Fitting a nanobody to nascent polypeptide-associated complex protein

How should a binder cover a surface where flexible, oily methionines lie among polar and charged side chains? That is the problem posed by this site on nascent polypeptide-associated complex protein, which spans helix, strand and loop.

Target sequence: MFPGMGNVDPKKMQQLMKKLNMNVKGIDAEEVIIRCKDKDIRITRPEIMVTNMMGRDVYQISGQVSESSKGANEDDIKMVMEQTGKDRETVARKLEELNNDLARAIMELKEK

Starting nanobody sequence: EVQLVESGGGLVKPGGSLRLSCAASGFVSVLAVHFWFRQAPGKEREFVSAINAVGIIKYADSVKGRFTISRDNAKNSLYLQMNSLRAEDTAVYYCVTWQFRKTILFVYWGQGTLVTVSS

All structures and binding effects here come from a computer model's assessment of the interface, not from measurement. Residues are numbered sequentially along each chain rather than by an antibody scheme, and mutations are always in the binder.

1. Problem: In the binder's CDR3, Phe100 rests on target Val24, Lys25, Gly26 and Met49, while Lys102 meets target Asp28. What do F100M and K102Q do together?

Solution: Predicted binding is about the same, so the starting design stays. Met100 keeps only the contact with target Lys25, and Gln102 still meets target Asp28. New packing elsewhere, on target Met13, Met17 and Met22, may offset the loss of the ring.

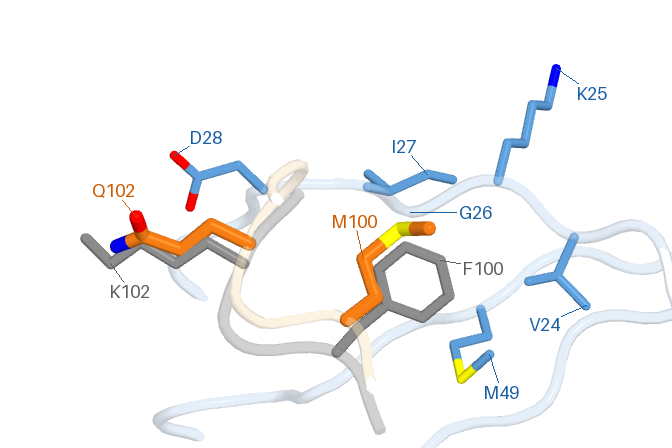
F100M and K102Q, with old side chains in gray, new ones in orange, and target Val24 through Asp28 and Met49 in blue. Throughout, dashed lines are the polar contacts of just the one model drawn; some don't hold up in repeat predictions, and the text doesn't count them.

2. Problem: Binder Leu31, in CDR1, lies across target strand residues Glu47 through Met49 and Gln60 through Ser62. How does L31F fare?

Solution: The modelled interface is essentially no better or worse, and leucine stays. The ring reaches the same target residues except Ile48, suggesting that extra bulk fits here but adds little.

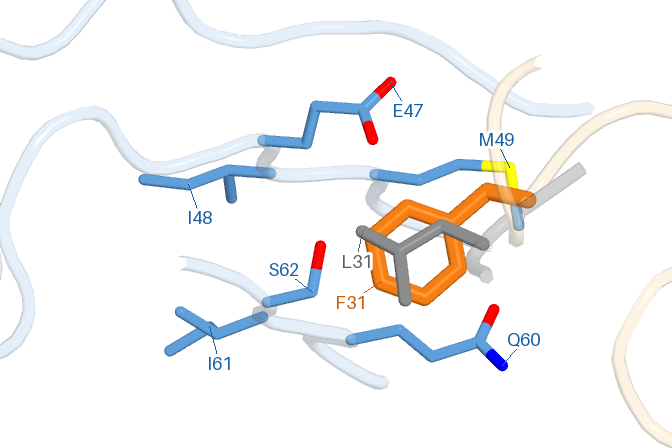
L31F beside target Glu47 through Met49 and Gln60 through Ser62.

3. Problem: Binder Val30, also in CDR1, only grazes target Ser62. What follows from V30H?

Solution: Predicted binding hardly moves, and the mutation is set aside. Histidine finds no lasting partner on the target, as might be expected at the rim of an interface.

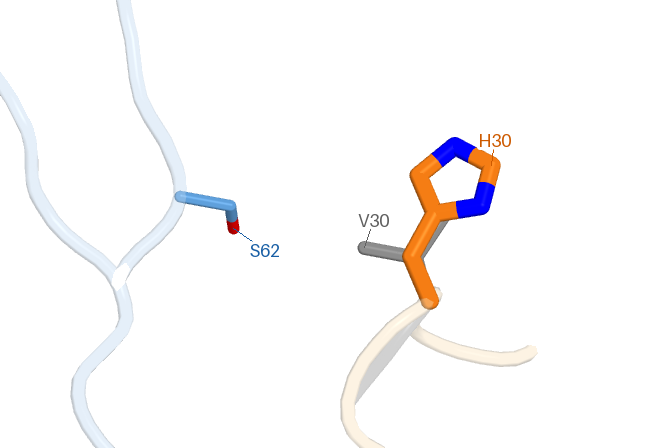
V30H near target Ser62.

4. Problem: In CDR2, binder Ala53 brushes target Gln60. What is the effect of adding a hydroxyl with A53S?

Solution: The variant is predicted to bind about as well and is not kept. Serine forms a hydrogen bond to target Gln60, but this may merely replace bonds that both groups made with water.

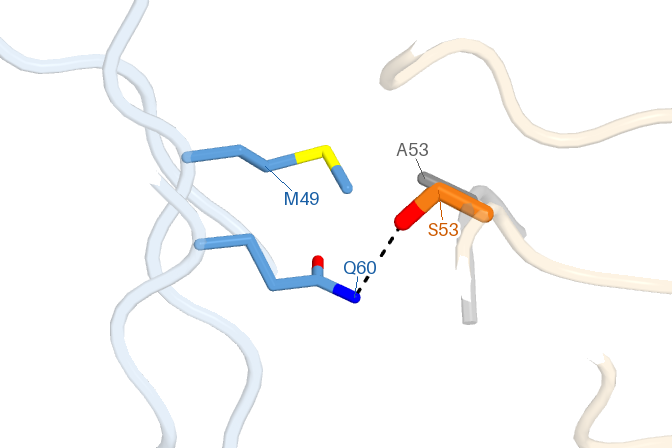
A53S with target Met49 and Gln60.

5. Problem: Binder Ala50, in CDR2, touches target Met22, and binder Phe100 covers target Val24 through Gly26 and Met49. What happens with A50E and F100Y?

Solution: Predicted binding is little changed, leaving the start as the best design so far. Both new residues keep their partners, and the tyrosine adds a hydrogen bond to the backbone of target Val24. Binder Lys58 and Val33 lose target Met22 and Met49, respectively, so gains and losses may cancel.

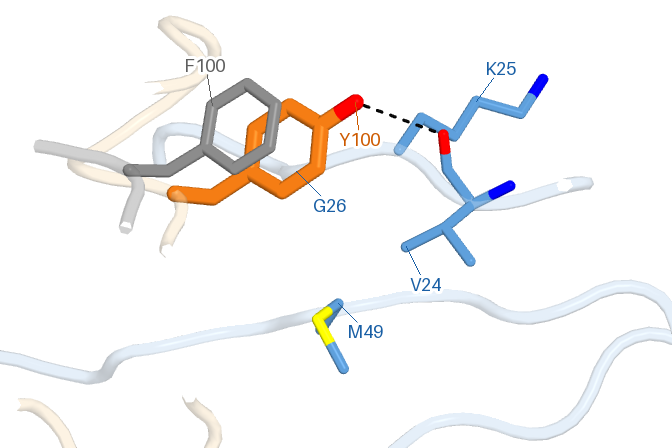
F100Y with target Val24, Lys25, Gly26 and Met49.

6. Problem: Binder Val54, in CDR2, sits against target Gln60, while binder Trp98, in CDR3, meets target Met13, Met17 and Val24. How does a variant with V54L and W98F compare?

Solution: The modelled interface improves, and both mutations are carried forward. Leu54 still meets target Gln60, while Phe98 keeps the tryptophan's partners and adds target Gln14. Binder Val33 and Phe35 now reach target Met17 and Met13, respectively. The smaller ring may sit more snugly against the helix, although neither mutation can be credited alone.

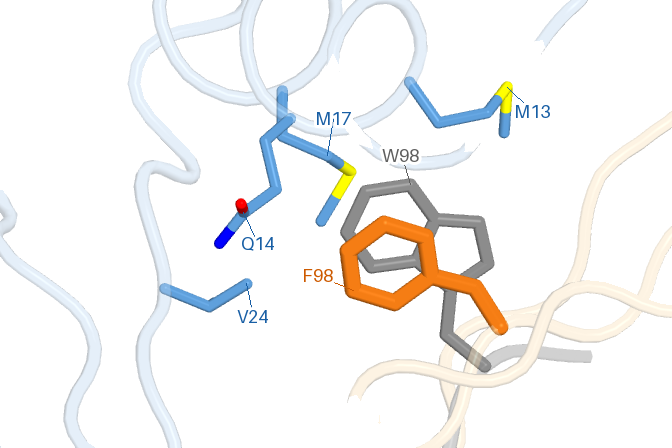
W98F among target Met13, Gln14, Met17 and Val24.

7. Problem: Binder Phe100 still lies on target Val24 through Gly26 and Met49. What does F100Y do by itself in this new setting?

Solution: It has little effect on predicted binding, so phenylalanine remains. Tyrosine preserves the packing and forms hydrogen bonds to target Gln14 and the backbone of Val24. The cost of taking its hydroxyl out of water may balance those bonds.

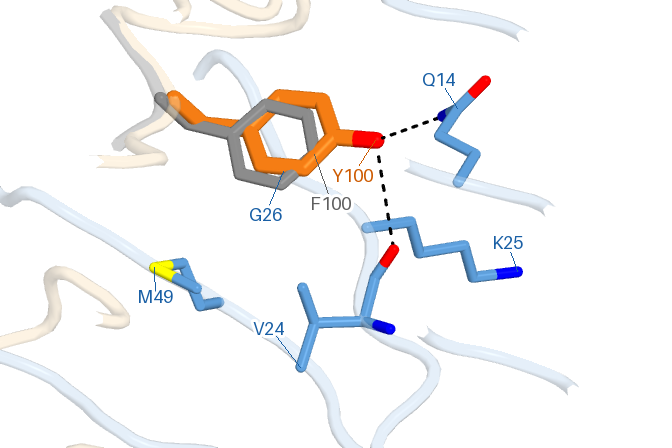
F100Y beside target Gln14, Val24 through Gly26 and Met49.

8. Problem: Binder Leu31 contacts target Glu47, Ile48, Met49, Gln60 and Ser62, whereas binder Tyr108, in CDR3, has no consistent partner. What comes of L31N with Y108S?

Solution: Predicted binding is weaker, and the pair is dropped. Asn31 forms hydrogen bonds to the backbones of target Glu47 and Gln60, but its packing shrinks to Met49 and Gln60. Binder Ser108 stays clear of the target. Reduced nonpolar cover over the strands is a plausible cause, though Y108S could act indirectly.

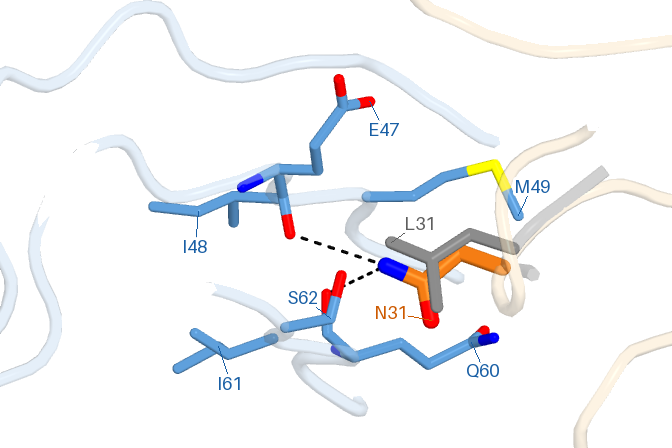
L31N with target Glu47 through Met49 and Gln60 through Ser62.

9. Problem: Binder Leu105, in CDR3, leans on Pro10 and Gln14 of the target helix. What happens when L105G removes its side chain?

Solution: The variant is predicted to bind more tightly and becomes the best design so far. Glycine only skims target Pro10, while binder Leu54 gains target Val58. These contacts do not readily explain the result; perhaps glycine lets the loop take a more comfortable shape.

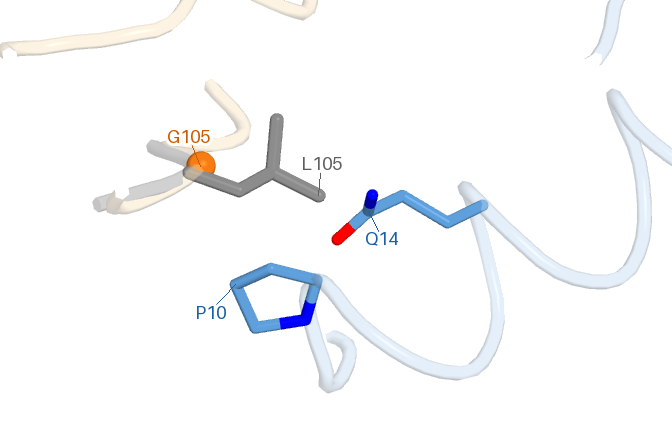
L105G near target Pro10 and Gln14.

10. Problem: In CDR3, binder Lys102 meets target Asp28, and binder Val107 rests on target Pro10 and Met13. How do K102G and V107D fare?

Solution: The modelled interface deteriorates, so the variant is discarded. Gly102 scarcely reaches target Asp28. Asp107 keeps target Met13 but trades Pro10 for Asn7, with which it forms a backbone-to-backbone hydrogen bond. The binder shifts, and its Leu31 loses target Glu47 and Gln60. A charge beside nonpolar helix residues is a likely culprit, though it is not tested alone.

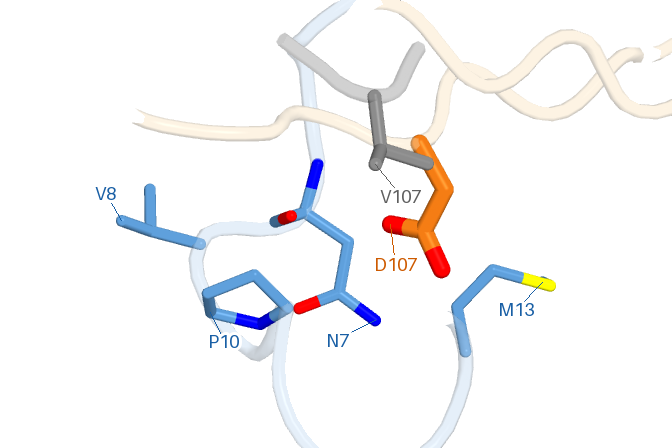
V107D with target Asn7, Val8, Pro10 and Met13.

11. Problem: Binder Phe98 nestles among target Met13, Gln14, Met17 and Val24, while binder Phe106, also in CDR3, just reaches target Pro10. What do F98R and F106S bring?

Solution: They are predicted to weaken binding greatly, and neither is kept. Arg98 holds only target Met13 and Met17, Ser106 makes no stable contact, and binder Leu31 again loses target Glu47 and Gln60. Placing a charge among methionines probably carries a heavy cost.

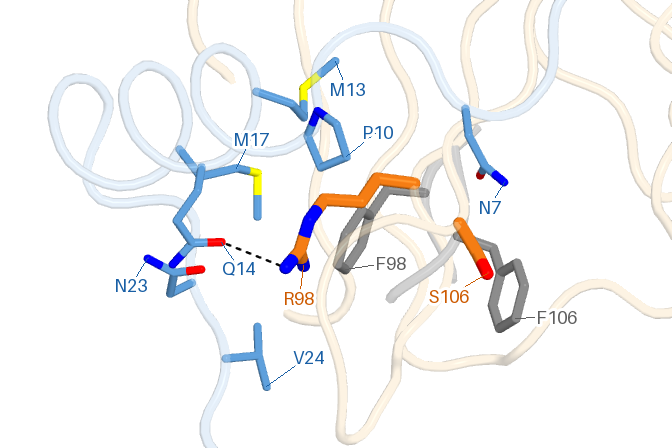
F98R and F106S with target Pro10, Met13, Gln14, Met17 and Val24.

12. Problem: In CDR1, binder Leu31 covers target Glu47 through Met49 and Gln60, and binder Val33 touches target Met17. What results from L31F plus V33F?

Solution: This variant is predicted to bind worse and is left behind. Phe33 adds target Met22, Val24 and Met49, and Phe31 swaps target Ile48 for Ile61 and Ser62, while binder Leu54 loses target Val58. The broader contacts do not explain the decline. Since L31F alone is neutral in variant 2, crowding from V33F or from the paired rings is a reasonable guess.

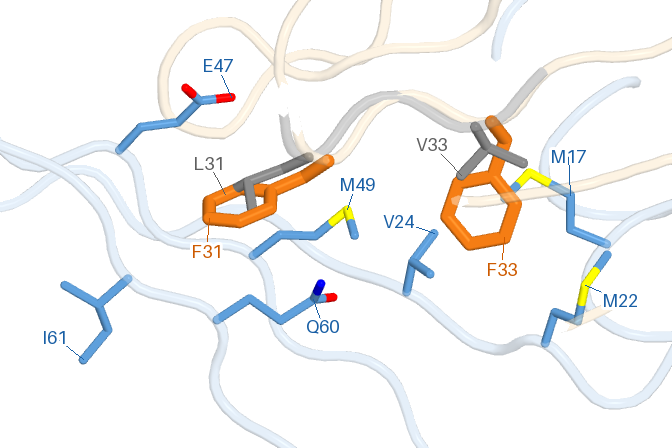
L31F and V33F with target Met17, Met22, Val24, Glu47, Met49 and Gln60.

13. Problem: Binder Val30 lightly touches target Ser62, and binder Lys102 lies against target Asp28. What is the effect of V30P with K102G?

Solution: Predicted binding is stronger, and both mutations join the best design so far. Pro30 grazes target Glu47 and Ser62, and Gly102 skims target Gly26 through Asp28. Meanwhile binder Leu31 gains target Ile61, and binder Phe98 gains target Pro10. The benefit may lie in loop shape, since proline restricts a backbone and glycine permits unusual turns, but their shares cannot be separated.

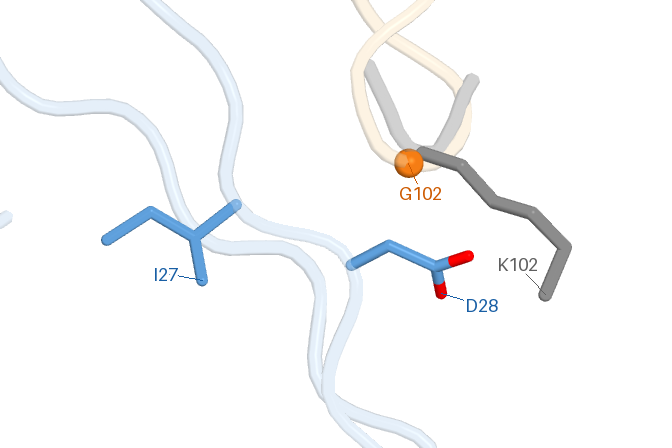
K102G near target Ile27 and Asp28.

14. Problem: In CDR3, binder Gln99 has no regular target contact, while Phe100 meets target Gln14, Val24 through Gly26 and Met49. How do Q99H and F100Y perform?

Solution: The pair is predicted to weaken binding and is not adopted. His99 brushes target Glu47 and Met49, and Tyr100 again forms hydrogen bonds to target Gln14 and the Val24 backbone. The earlier neutral results with F100Y cast suspicion on histidine or the combination, but the contacts show no clear cause.

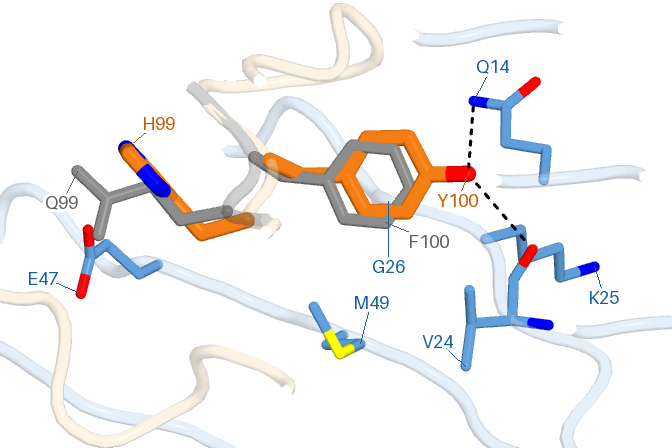
Q99H and F100Y with target Gln14, Val24 through Gly26, Glu47 and Met49.

15. Problem: Binder Asn52, in CDR2, touches target Met22, and binder Phe98 lies along target Pro10, Met13, Gln14 and Met17. What happens with N52M and F98L?

Solution: The modelled interface deteriorates sharply, and both are dropped. Binder Met52 keeps target Met22 and adds Thr51, but binder Leu98 retains only target Met17. Leucine seems unable to span the helix as a ring does, though N52M may share the blame.

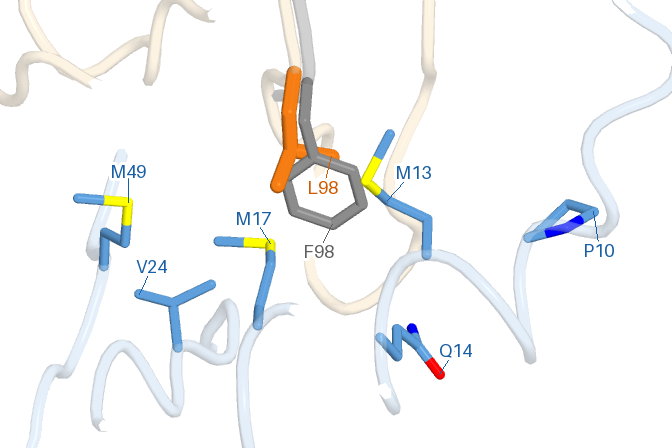
F98L with target Pro10, Met13, Gln14 and Met17.

16. Problem: Binder Phe98 has those same helix partners, and binder Gly102 sits at the edge of target Gly26 through Asp28. What follows from F98R with G102K?

Solution: The variant is predicted to bind far more weakly and is set aside. Lys102 regains its packing against target Asp28, but Arg98 holds only target Met13. Binder Leu54 loses target Met53 and Val58, and binder Lys58 loses its hydrogen bond to the backbone of target Leu20. As in variant 11, trading the ring for a charge is the likeliest cause.

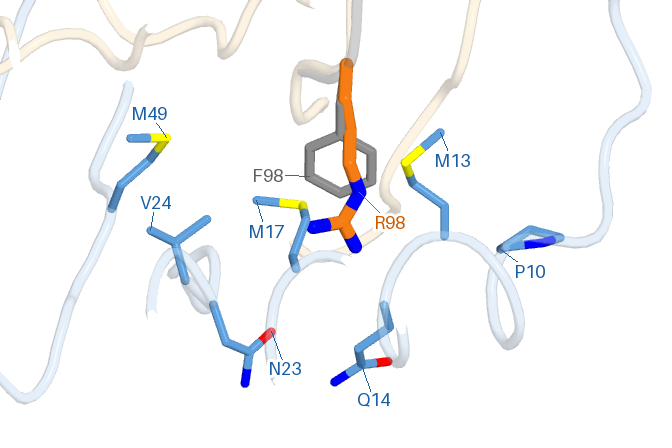
F98R with target Pro10, Met13, Gln14, Met17 and Val24.

The best design overall is variant 13, which carries V30P, V54L, W98F, K102G and L105G. It is predicted to bind far better than the start, and its interface is modelled with confidence.

Final sequence: EVQLVESGGGLVKPGGSLRLSCAASGFVSPLAVHFWFRQAPGKEREFVSAINALGIIKYADSVKGRFTISRDNAKNSLYLQMNSLRAEDTAVYYCVTFQFRGTIGFVYWGQGTLVTVSS

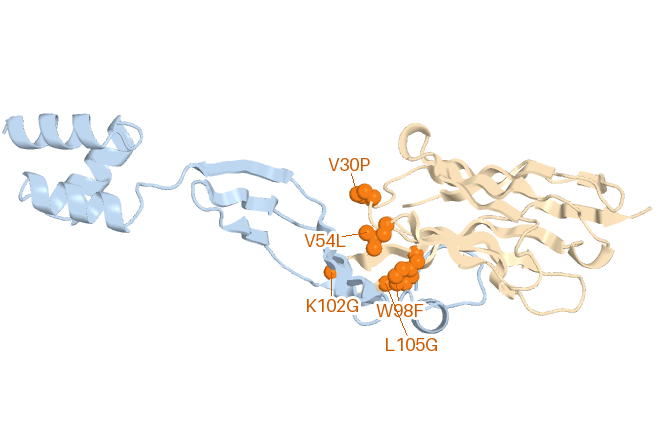
The final complex, with the target in pale blue, the binder in pale orange and side chains that differ from the start as orange spheres.

The predictions favor broad nonpolar cover of the target helix. Binder Phe98 appears central, since every large loss involves its replacement, though always alongside another mutation. Binder Val33, Phe35, Phe37, Phe47 and Val107 complete this cover, from target Pro10 to Leu20. On the target strands, the favored binder has a sizeable nonpolar residue at 31, Leu54 against target Met53, Val58 and Gln60, and Phe100 over target Val24 through Gly26, where substitution is more readily tolerated. Binder Ser29, Arg45 and Lys58 supply hydrogen bonds. In the binder's loops, the predictions favor glycine at 105 and the pairing of Pro30 with Gly102.

They argue against charge at binder positions 98 and 107, leucine at 98, a small polar residue at 31, rings at both 31 and 33, and His99 with Tyr100, though each warning rests on paired mutations. Extra hydrogen bonds from binder positions 53 and 100 bring no predicted gain by themselves.